Side-chain changes in a minibinder against a Bradyrhizobium DUF3833 protein

This site on a DUF3833 family protein from Bradyrhizobium offered few polar side chains to hold a binder in register. Its strands and loops presented mostly leucine, valine, isoleucine and phenylalanine, so a binder had to cover an uneven, greasy surface while accommodating an arginine and exposed backbone groups.

Target sequence: MVIDAFAGTTPVFLPEQFFIGRLEGWAVVESLVGGLLKRATITAHGELDADTDTVVLTETYTFDDGHSDTLRWTIHKLSEGQYIGHENRLEGEATGEQAGCAFHWKYTRDTPQGDGKSFKLNFDDWSYAIDDRACIVRGSAGRAGIPFATAHVTYRKL

Starting sequence of the 73-residue helical minibinder: DIDLEDDGERGKALRSFSKYLGKLIYGEEDNEEARRIAIAIYNTDDRELAAKLIALALMDAEEFKRELKKVEQ

Structure prediction before any mutation:
């Protein structure tokens, strides 16, 4: 999938608009070989710092086993359709591209597993606007560049 | 069943996983036995077991190697 395939599509997805306010979400993570790996609910809250064109987004995933993982993102719009982000467990920076209804977000994060262990996982997430209040996400998760899982996520603005 | 010639996402993942296992187990990316192991894991009927084996290989390589030695007996 390449971002240019979505040029001119609607509704337009802008992270600096969609992620503002309170959101809830739901995730199913499956293996590439078809097994269920994890399920989670998501709560999120985003605020725009208009002075710096930056979204501060806090997300909390609550998994079926009861563990949770909270991410506090800063997402900077560099130029039209170009974004970078930071989070305290990242290896390097997150990078983002936007066109039309699509937002492509990539990062490597030291990801807690709920049992006291954590691993650097590679995430490659595609978000698609349904309307101004909802989106779907298809994420790919890998380890050492080897993909092993797909996440299916829905977000809804409250 | 999936094989190394599949041109979809699963086929690409299988080829990458095969090279990873080759390096992990035998010290060489191009290894026939590693390819067989990768294919067998990807085609295991118990999909939860297959998913667990892939995760084990990627995240707990020493335990994965121990489990392989048990199976080889």
């Amino acid at each position: 999938m390449v971002i240019d395939a979505f040029a001119g599509t609607t509704p337009v997805f802008l992270p600096e608009q969609f992620f503002i306010g309170r959101l809830e979400g739901w995730a199913v993570v499956e293996s590439l070989v078809g097994g269920l790996l994890k399920r989670a609910t998501i709560t999120a809250h985003g605020e725009l710092d208009a002075d710096t064109d930056t979204v501060v987004l806090t997300e909390t995933y609550t998994f079926d086993d009861g563990h949770s993982d909270t991410l506090r993102w800063t997402i900077h719009k560099l130029s039209e359709g170009q974004y970078i982000g930071h989070e305290n467990r990242l290896e390097g920076e997150a990078t983002g591209e936007q066109a039309g209804c699509a937002f492509h977000w990539k990062y490597t994060r030291d990801t807690p597993q709920g049992d006291g262990k954590s691993f650097k996982l590679n995430f490659d997430d595609w978000s698609y606007a349904i309307d101004d209040r909802a989106c779907i996400v298809r994420g790919s998760a890998g380890r050492a560049g080897i993909p092993f899982a797909t996440a299916h996520v829905t977000y809804r603005k409250l | 069943d999936i094989d190394l010639e599949d041109d979809g996402e699963r086929g690409k993942a299988l080829r990458s996983f095969s090279k990873y296992l080759g390096k992990l187990i035998y010290g060489e990316e191009d290894n026939e036995e590693a390819r067989r192991i990768a294919i067998a894991i990807y085609n295991t009927d118990d999909r939860e077991l297959a998913a667990k084996l892939i995760a084990l290989a990627l995240m707990d390589a020493e335990e994965f190697k121990r489990e392989l030695k048990k199976v080889e007996q």

All structures and binding outcomes here were predicted by a model, not measured.

At the start, the binder's Ser16, Phe17 and Tyr20 gathered around target Ile146, while its Tyr42, Arg47 and Ile54 met target Val33. Binder Leu58 and Met59 covered the area around target Phe148. Each design was made from the current lead, initially this starting sequence, and compared with it.

The change M59F, in helix 3, ranked far lower. The binder's methionine had rested against target Phe119 and Phe148, but with phenylalanine the model could not place the binder reliably. Although aromatic rings often pair well, a rigid ring may have been unable to fit where a flexible chain did.

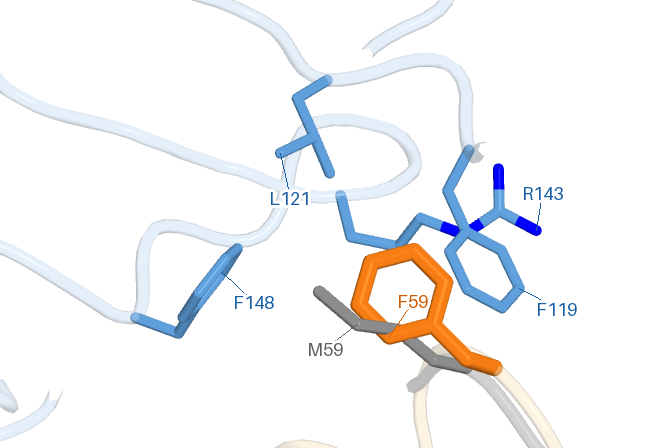
M59F overlaid on the earlier pose near target Phe119, Leu121, Arg143 and Phe148, with the old side chain gray, the new one orange and target residues blue. Throughout, dashed lines are the polar contacts of just the one model drawn; the description keeps to bonds found in a majority of the models.

With Y20M in helix 1 and R47W in helix 3, predicted affinity fell sharply. Binder Tyr20 had lain against target Ile146, and binder Arg47 had touched target Val33 and hydrogen bonded to its backbone. No dependable complex emerged, and the effect of removing one ring could not be separated from that of adding another.

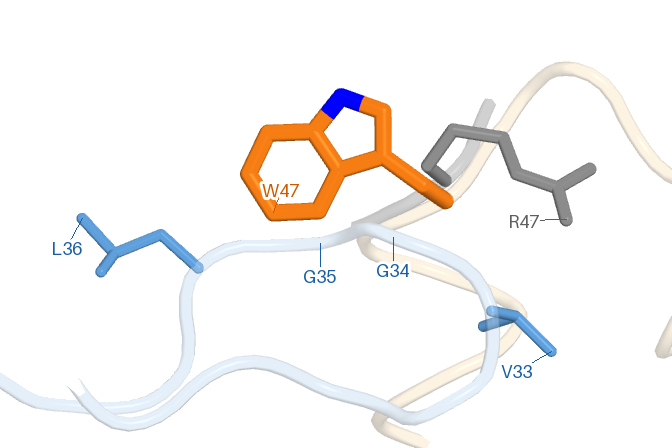
R47W overlaid on the earlier pose, beside target Val33, Gly34, Gly35 and Leu36.

A50Q and L58F, both in helix 3, were computed to be strongly unfavorable. Binder Ala50 had only grazed target Val33, whereas binder Leu58 had nestled among target Arg143, Ile146 and Phe148, its backbone hydrogen bonding to the arginine. Both replacements added bulk, so crowding was plausible, but the modelled arrangement was too uncertain to show it.

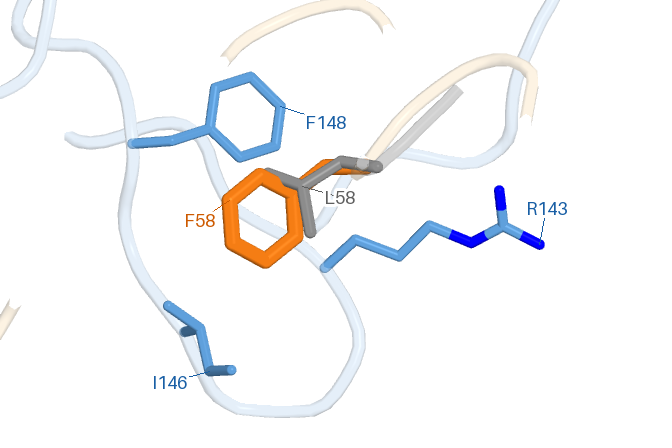
L58F with target Arg143, Ile146 and Phe148.

Pairing A13S in helix 1 with M59F gave a design that ranked lower. Binder Ala13 had sat at the edge of target Leu32 and Pro147, and the methionine that met target Phe119 and Phe148 was again replaced. The drop was smaller than with M59F alone, but there was no trustworthy structure to explain why.

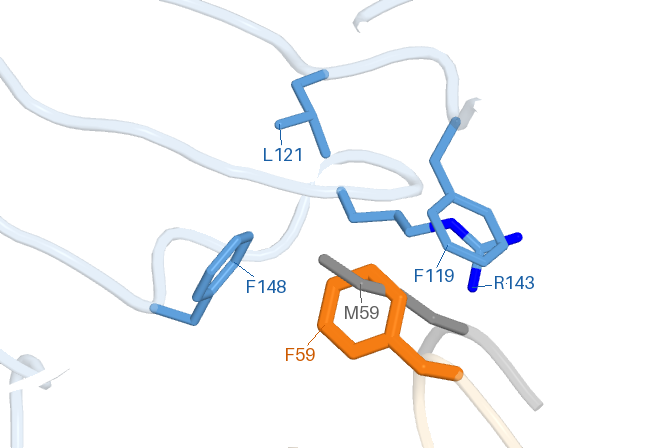
M59F among target Phe119, Leu121, Arg143 and Phe148.

The helix 3 pair R47M and L58Y made the binder much less likely to bind, by the model. Methionine could not reproduce an arginine side chain's hydrogen bond to the target Val33 backbone, and tyrosine brought a large ring to leucine's place beside target Ile146 and Phe148. Either might have contributed, and the binding mode was left unresolved.

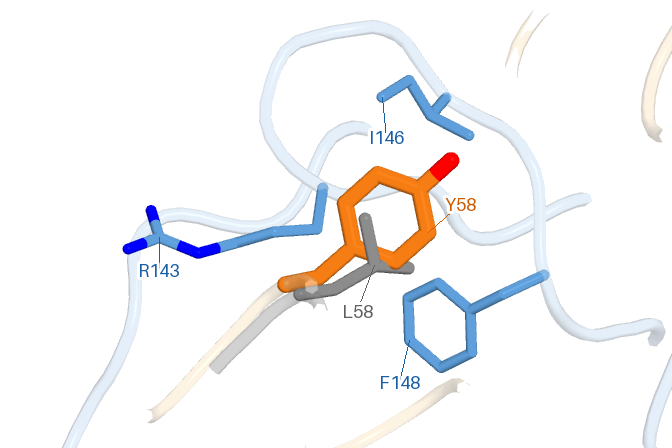
L58Y superimposed on the earlier pose, with target Arg143, Ile146 and Phe148.

M59I on its own ranked far lower. Isoleucine kept the hydrophobic character and rough size of the methionine facing target Phe119 and Phe148, yet the model found no convincing placement. Taken with M59F, this suggested that shape mattered at binder position 59, where a slender, unbranched chain may have fitted best.

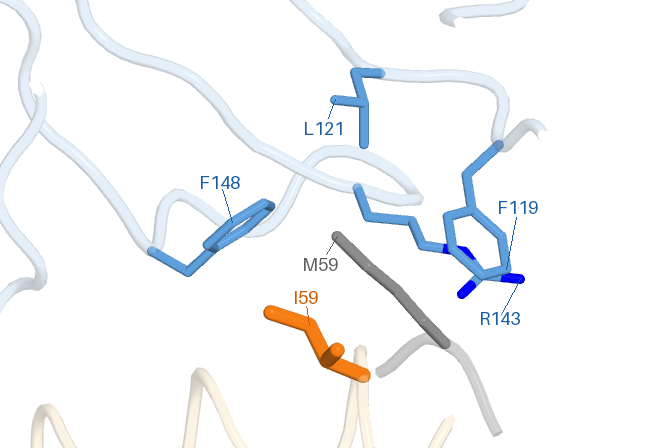
M59I beside target Phe119, Leu121, Arg143 and Phe148.

With S16R in helix 1 and R47K in helix 3, predicted affinity rose. Binder Arg16 kept serine's contact with target Ile146 and added a hydrogen bond to the backbone of target Gly145, while binder Ala13 settled against target Pro147. Binder Lys47 lost the hydrogen bond to target Val33 and only brushed that residue and Gly34. Closer engagement of helix 1 may have outweighed this loss, though neither change was tested alone. Both were carried forward in the current lead.

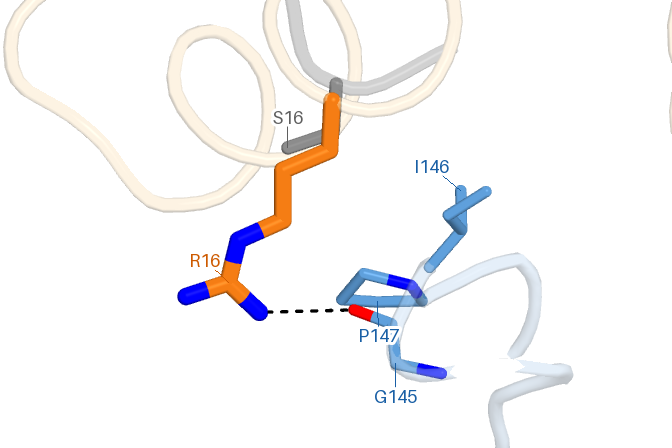
S16R with target Gly145, Ile146 and Pro147.

R16Q together with L58S was computed to be highly unfavorable. The binder gave up the arginine that had reached target Gly145 and the leucine that had filled the space by target Arg143, Ile146 and Phe148. Serine was probably too small and polar to cover that patch, although no reliable complex was available to separate the two effects.

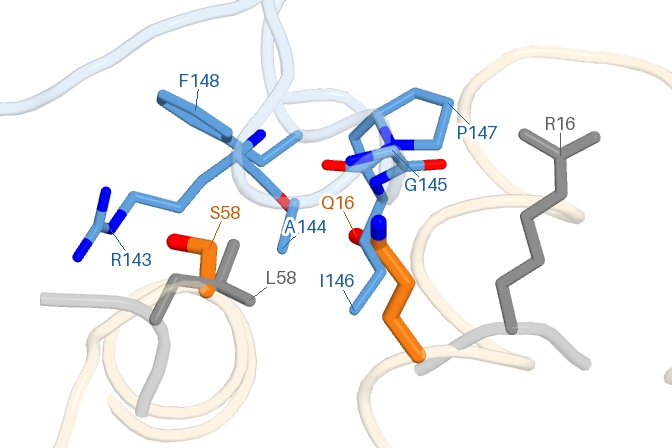
L58S and R16Q overlaid on the earlier pose, along target residues Arg143 through Phe148.

The design carrying Y20H in helix 1 and Y42W in helix 2 ranked far lower. Binder His20 still met target Ile146, and binder Trp42 extended tyrosine's contact with target Val33 to Leu32, but a salt bridge between binder Glu9 and target Arg138 disappeared. That loss, or a smaller, more polar ring against the isoleucine, may have cost more than the tryptophan added.

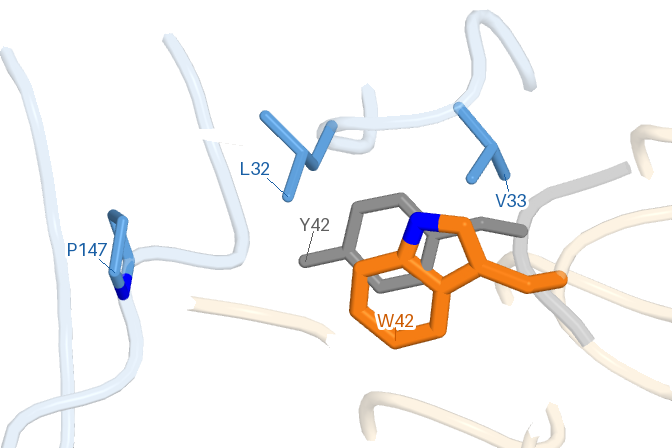
Y42W near target Leu32, Val33 and Pro147.

After R10V and R16Y, both in helix 1, predicted affinity fell. The binder's arginines had hydrogen bonded to the target backbone, Arg10 at Leu32 and Arg16 at Gly145, and both bonds were lost. The valine barely reached target Leu32, while the tyrosine stayed against target Ile146. The cause could have been the missing bonds or the shapes of the replacements.

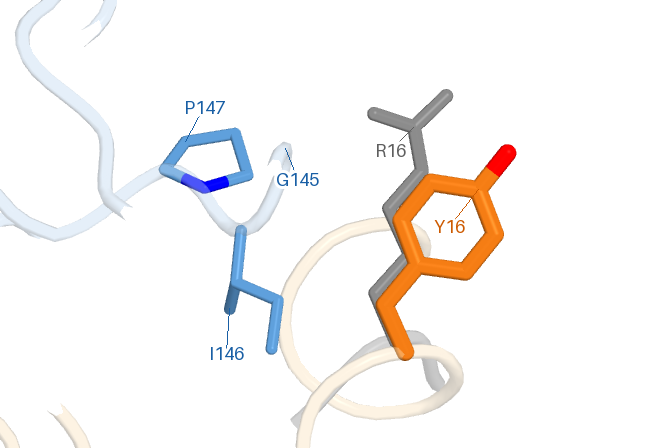
R16Y alongside target Gly145, Ile146 and Pro147.

F17M in helix 1, combined with K47L in helix 3, left the design far less likely to bind, by the model. Binder Phe17 had pressed against target Ile146, whereas binder Lys47 had only skimmed target Val33 and Gly34. Losing the ring's broad face was thus a reasonable suspect, but the binder's position became uncertain and neither change was isolated.

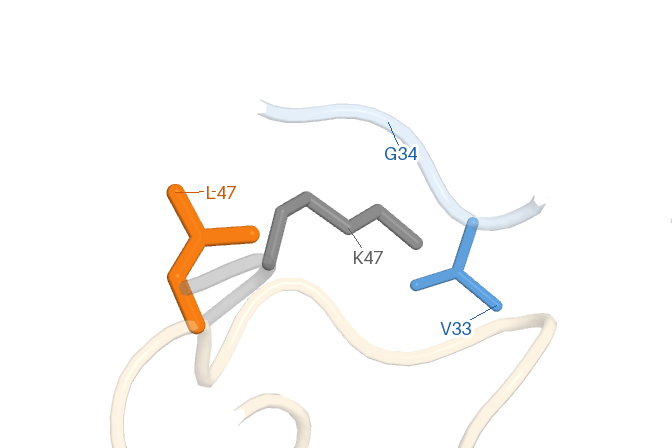
K47L superimposed on the earlier pose, next to target Val33 and Gly34.

Changing the helix 3 neighbors together, as L58D and M59W, ranked far lower. The original pair had covered target Phe119, Ile146 and Phe148, and the variant had no well-defined binding mode. Burying a carboxylate among such residues is costly, even with target Arg143 nearby, and tryptophan probably shared phenylalanine's difficulty in replacing methionine.

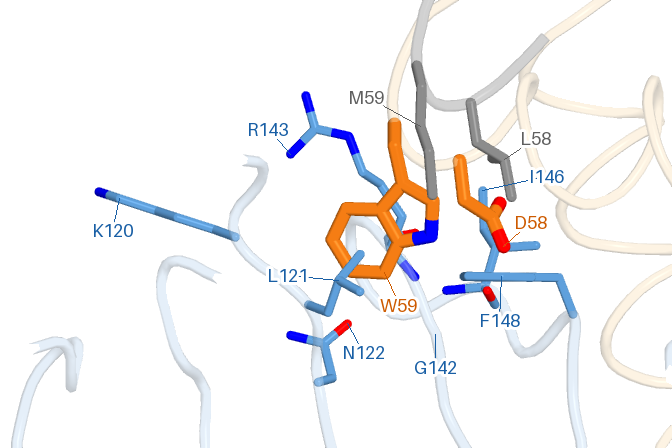
M59W and L58D overlaid on the earlier pose, with target residues including Leu121, Arg143, Ile146 and Phe148.

The single change A55I, in helix 3, was computed to be favorable. Binder Ala55 had made no consistent contact, whereas isoleucine reached target Leu37 and Phe148, and binder Met59 gained a contact with target Arg143. The larger aliphatic chain appeared to fill unused hydrophobic space without displacing its neighbors. This design became the current lead.

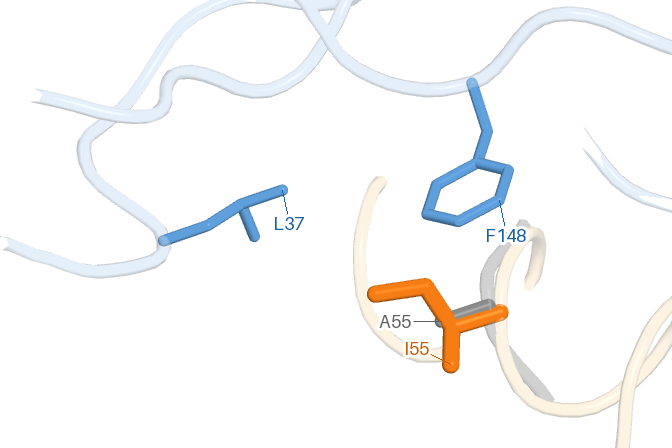
A55I with target Leu37 and Phe148.

R10I in helix 1 and E72M in helix 4 together ranked higher. Binder Ile10 lost arginine's hydrogen bond to the backbone of target Leu32 and touched that residue only lightly, and binder position 72 had no lasting contact with the target before or after. The contacts did not explain the gain. Both changes passed into the current lead.

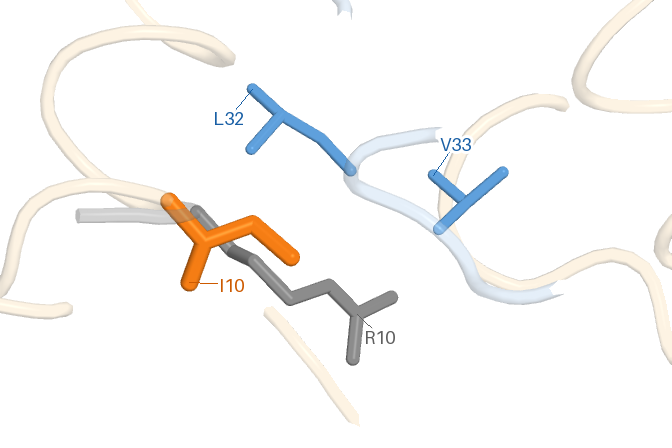
R10I beside target Leu32 and Val33.

When Y42F in helix 2 was joined with L58Y, predicted affinity fell steeply. The first change removed only a hydroxyl from the ring that met target Val33, while the second replaced the leucine lodged by target Arg143, Ile146 and Phe148. The model settled on no clear complex. Earlier designs cast suspicion on binder position 58, though each had also carried a second change.

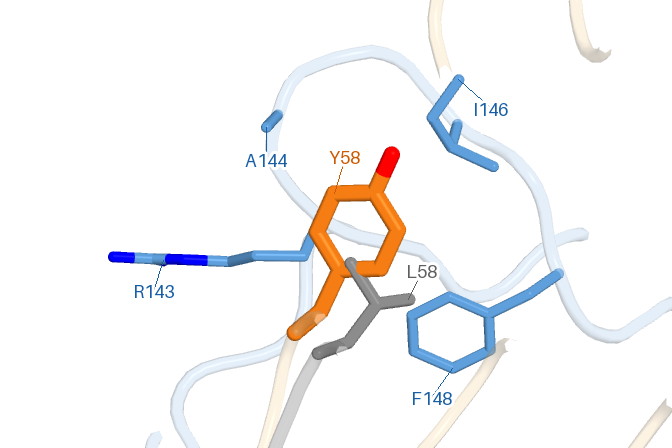
L58Y near target Arg143, Ala144, Ile146 and Phe148.

L58Q alone was computed to be strongly unfavorable. Binder Gln58 kept the backbone hydrogen bond to target Arg143, still lay against target Ile146 and Phe148, and added a hydrogen bond to the Ile146 backbone. Binder Tyr42 also gained target Leu32. However, leucine's packing against target Arg143 was gone, and an amide now occupied a largely nonpolar spot. The new bond probably did not repay the cost of stripping water from that amide.

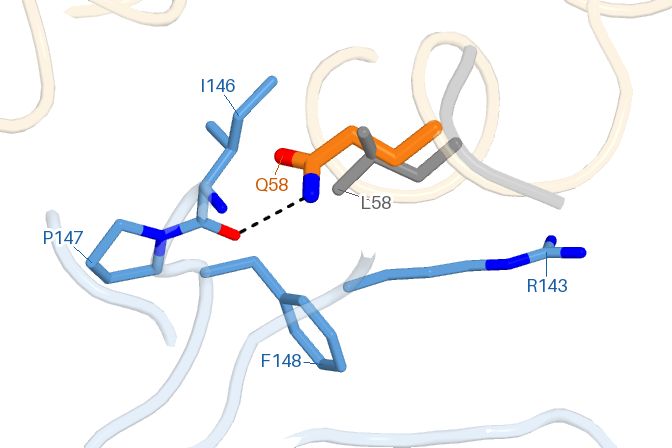
L58Q among target Arg143, Ile146, Pro147 and Phe148.

R16L, in helix 1, left predicted affinity essentially unchanged. Leucine maintained the contact with target Ile146 but lost the hydrogen bond to target Gly145, and binder Met59 no longer leaned on target Arg143. The bond therefore seemed dispensable, perhaps because leucine suited the neighboring isoleucine well enough to compensate. The current lead kept Arg16.

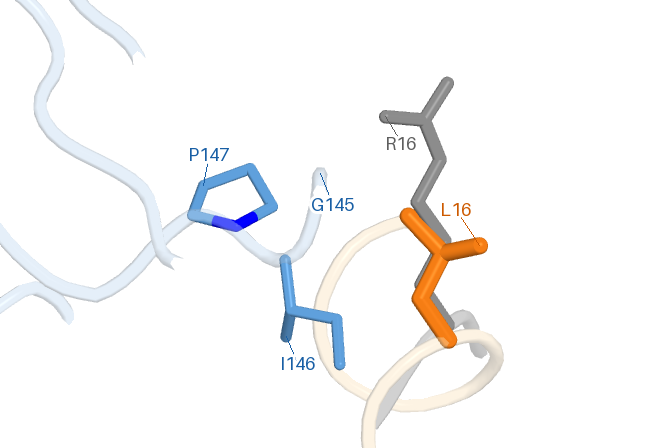
R16L with target Gly145, Ile146 and Pro147.

The helix 3 change I54V ranked about level with the current lead. Binder Ile54 had rested on target Val33, whereas the shorter valine only grazed target Val33 and Phe148. Binder Ala50 came into closer contact with target Val33, which may have offset the missing carbon. The change was not kept.

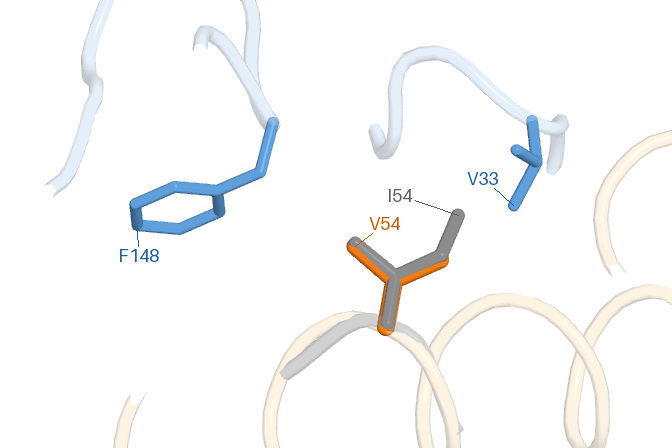
I54V beside target Val33 and Phe148.

The best design overall came from the R10I and E72M step and also carried S16R, R47K and A55I. It ranked far higher than the start, and its interface was predicted with confidence.

Final sequence: DIDLEDDGEIGKALRRFSKYLGKLIYGEEDNEEARRIAIAIYNTDDKELAAKLIILALMDAEEFKRELKKVMQ

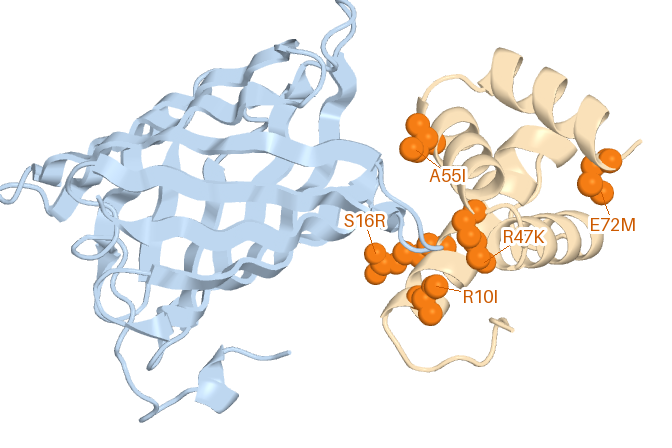
The whole final complex, with the target pale blue, the binder pale orange and the side chains that differ from the start as orange spheres.

The predictions favored a binder that laid nonaromatic, hydrophobic side chains from helix 3 around target Phe148. Binder Ile55 extended toward target Leu37, binder Leu58 sat against target Arg143 and Ile146, and the flexible binder Met59 reached target Phe119. Single changes supported each of these choices. Around that center, the preferred design kept the binder's aromatic Phe17 and Tyr20 on target Ile146, its small Ala13 on target Pro147, and its Tyr42 and Ile54 on target Val33, although of these only position 54 was varied alone. Arginine and leucine served about equally at binder position 16, as did isoleucine and valine at 54, and hydrogen bonds to the target backbone from binder positions 10 and 47 were not required.

The predictions disfavored rings or branching at binder position 59, and every design that put an aromatic, polar or charged residue at 58. Paired changes that altered the binder's Phe17, Tyr20 or Tyr42 also ranked far lower. Above all, the model favored filling vacant hydrophobic space with a side chain of suitable shape, and it penalized trading the central leucine's nonpolar fit for an extra hydrogen bond.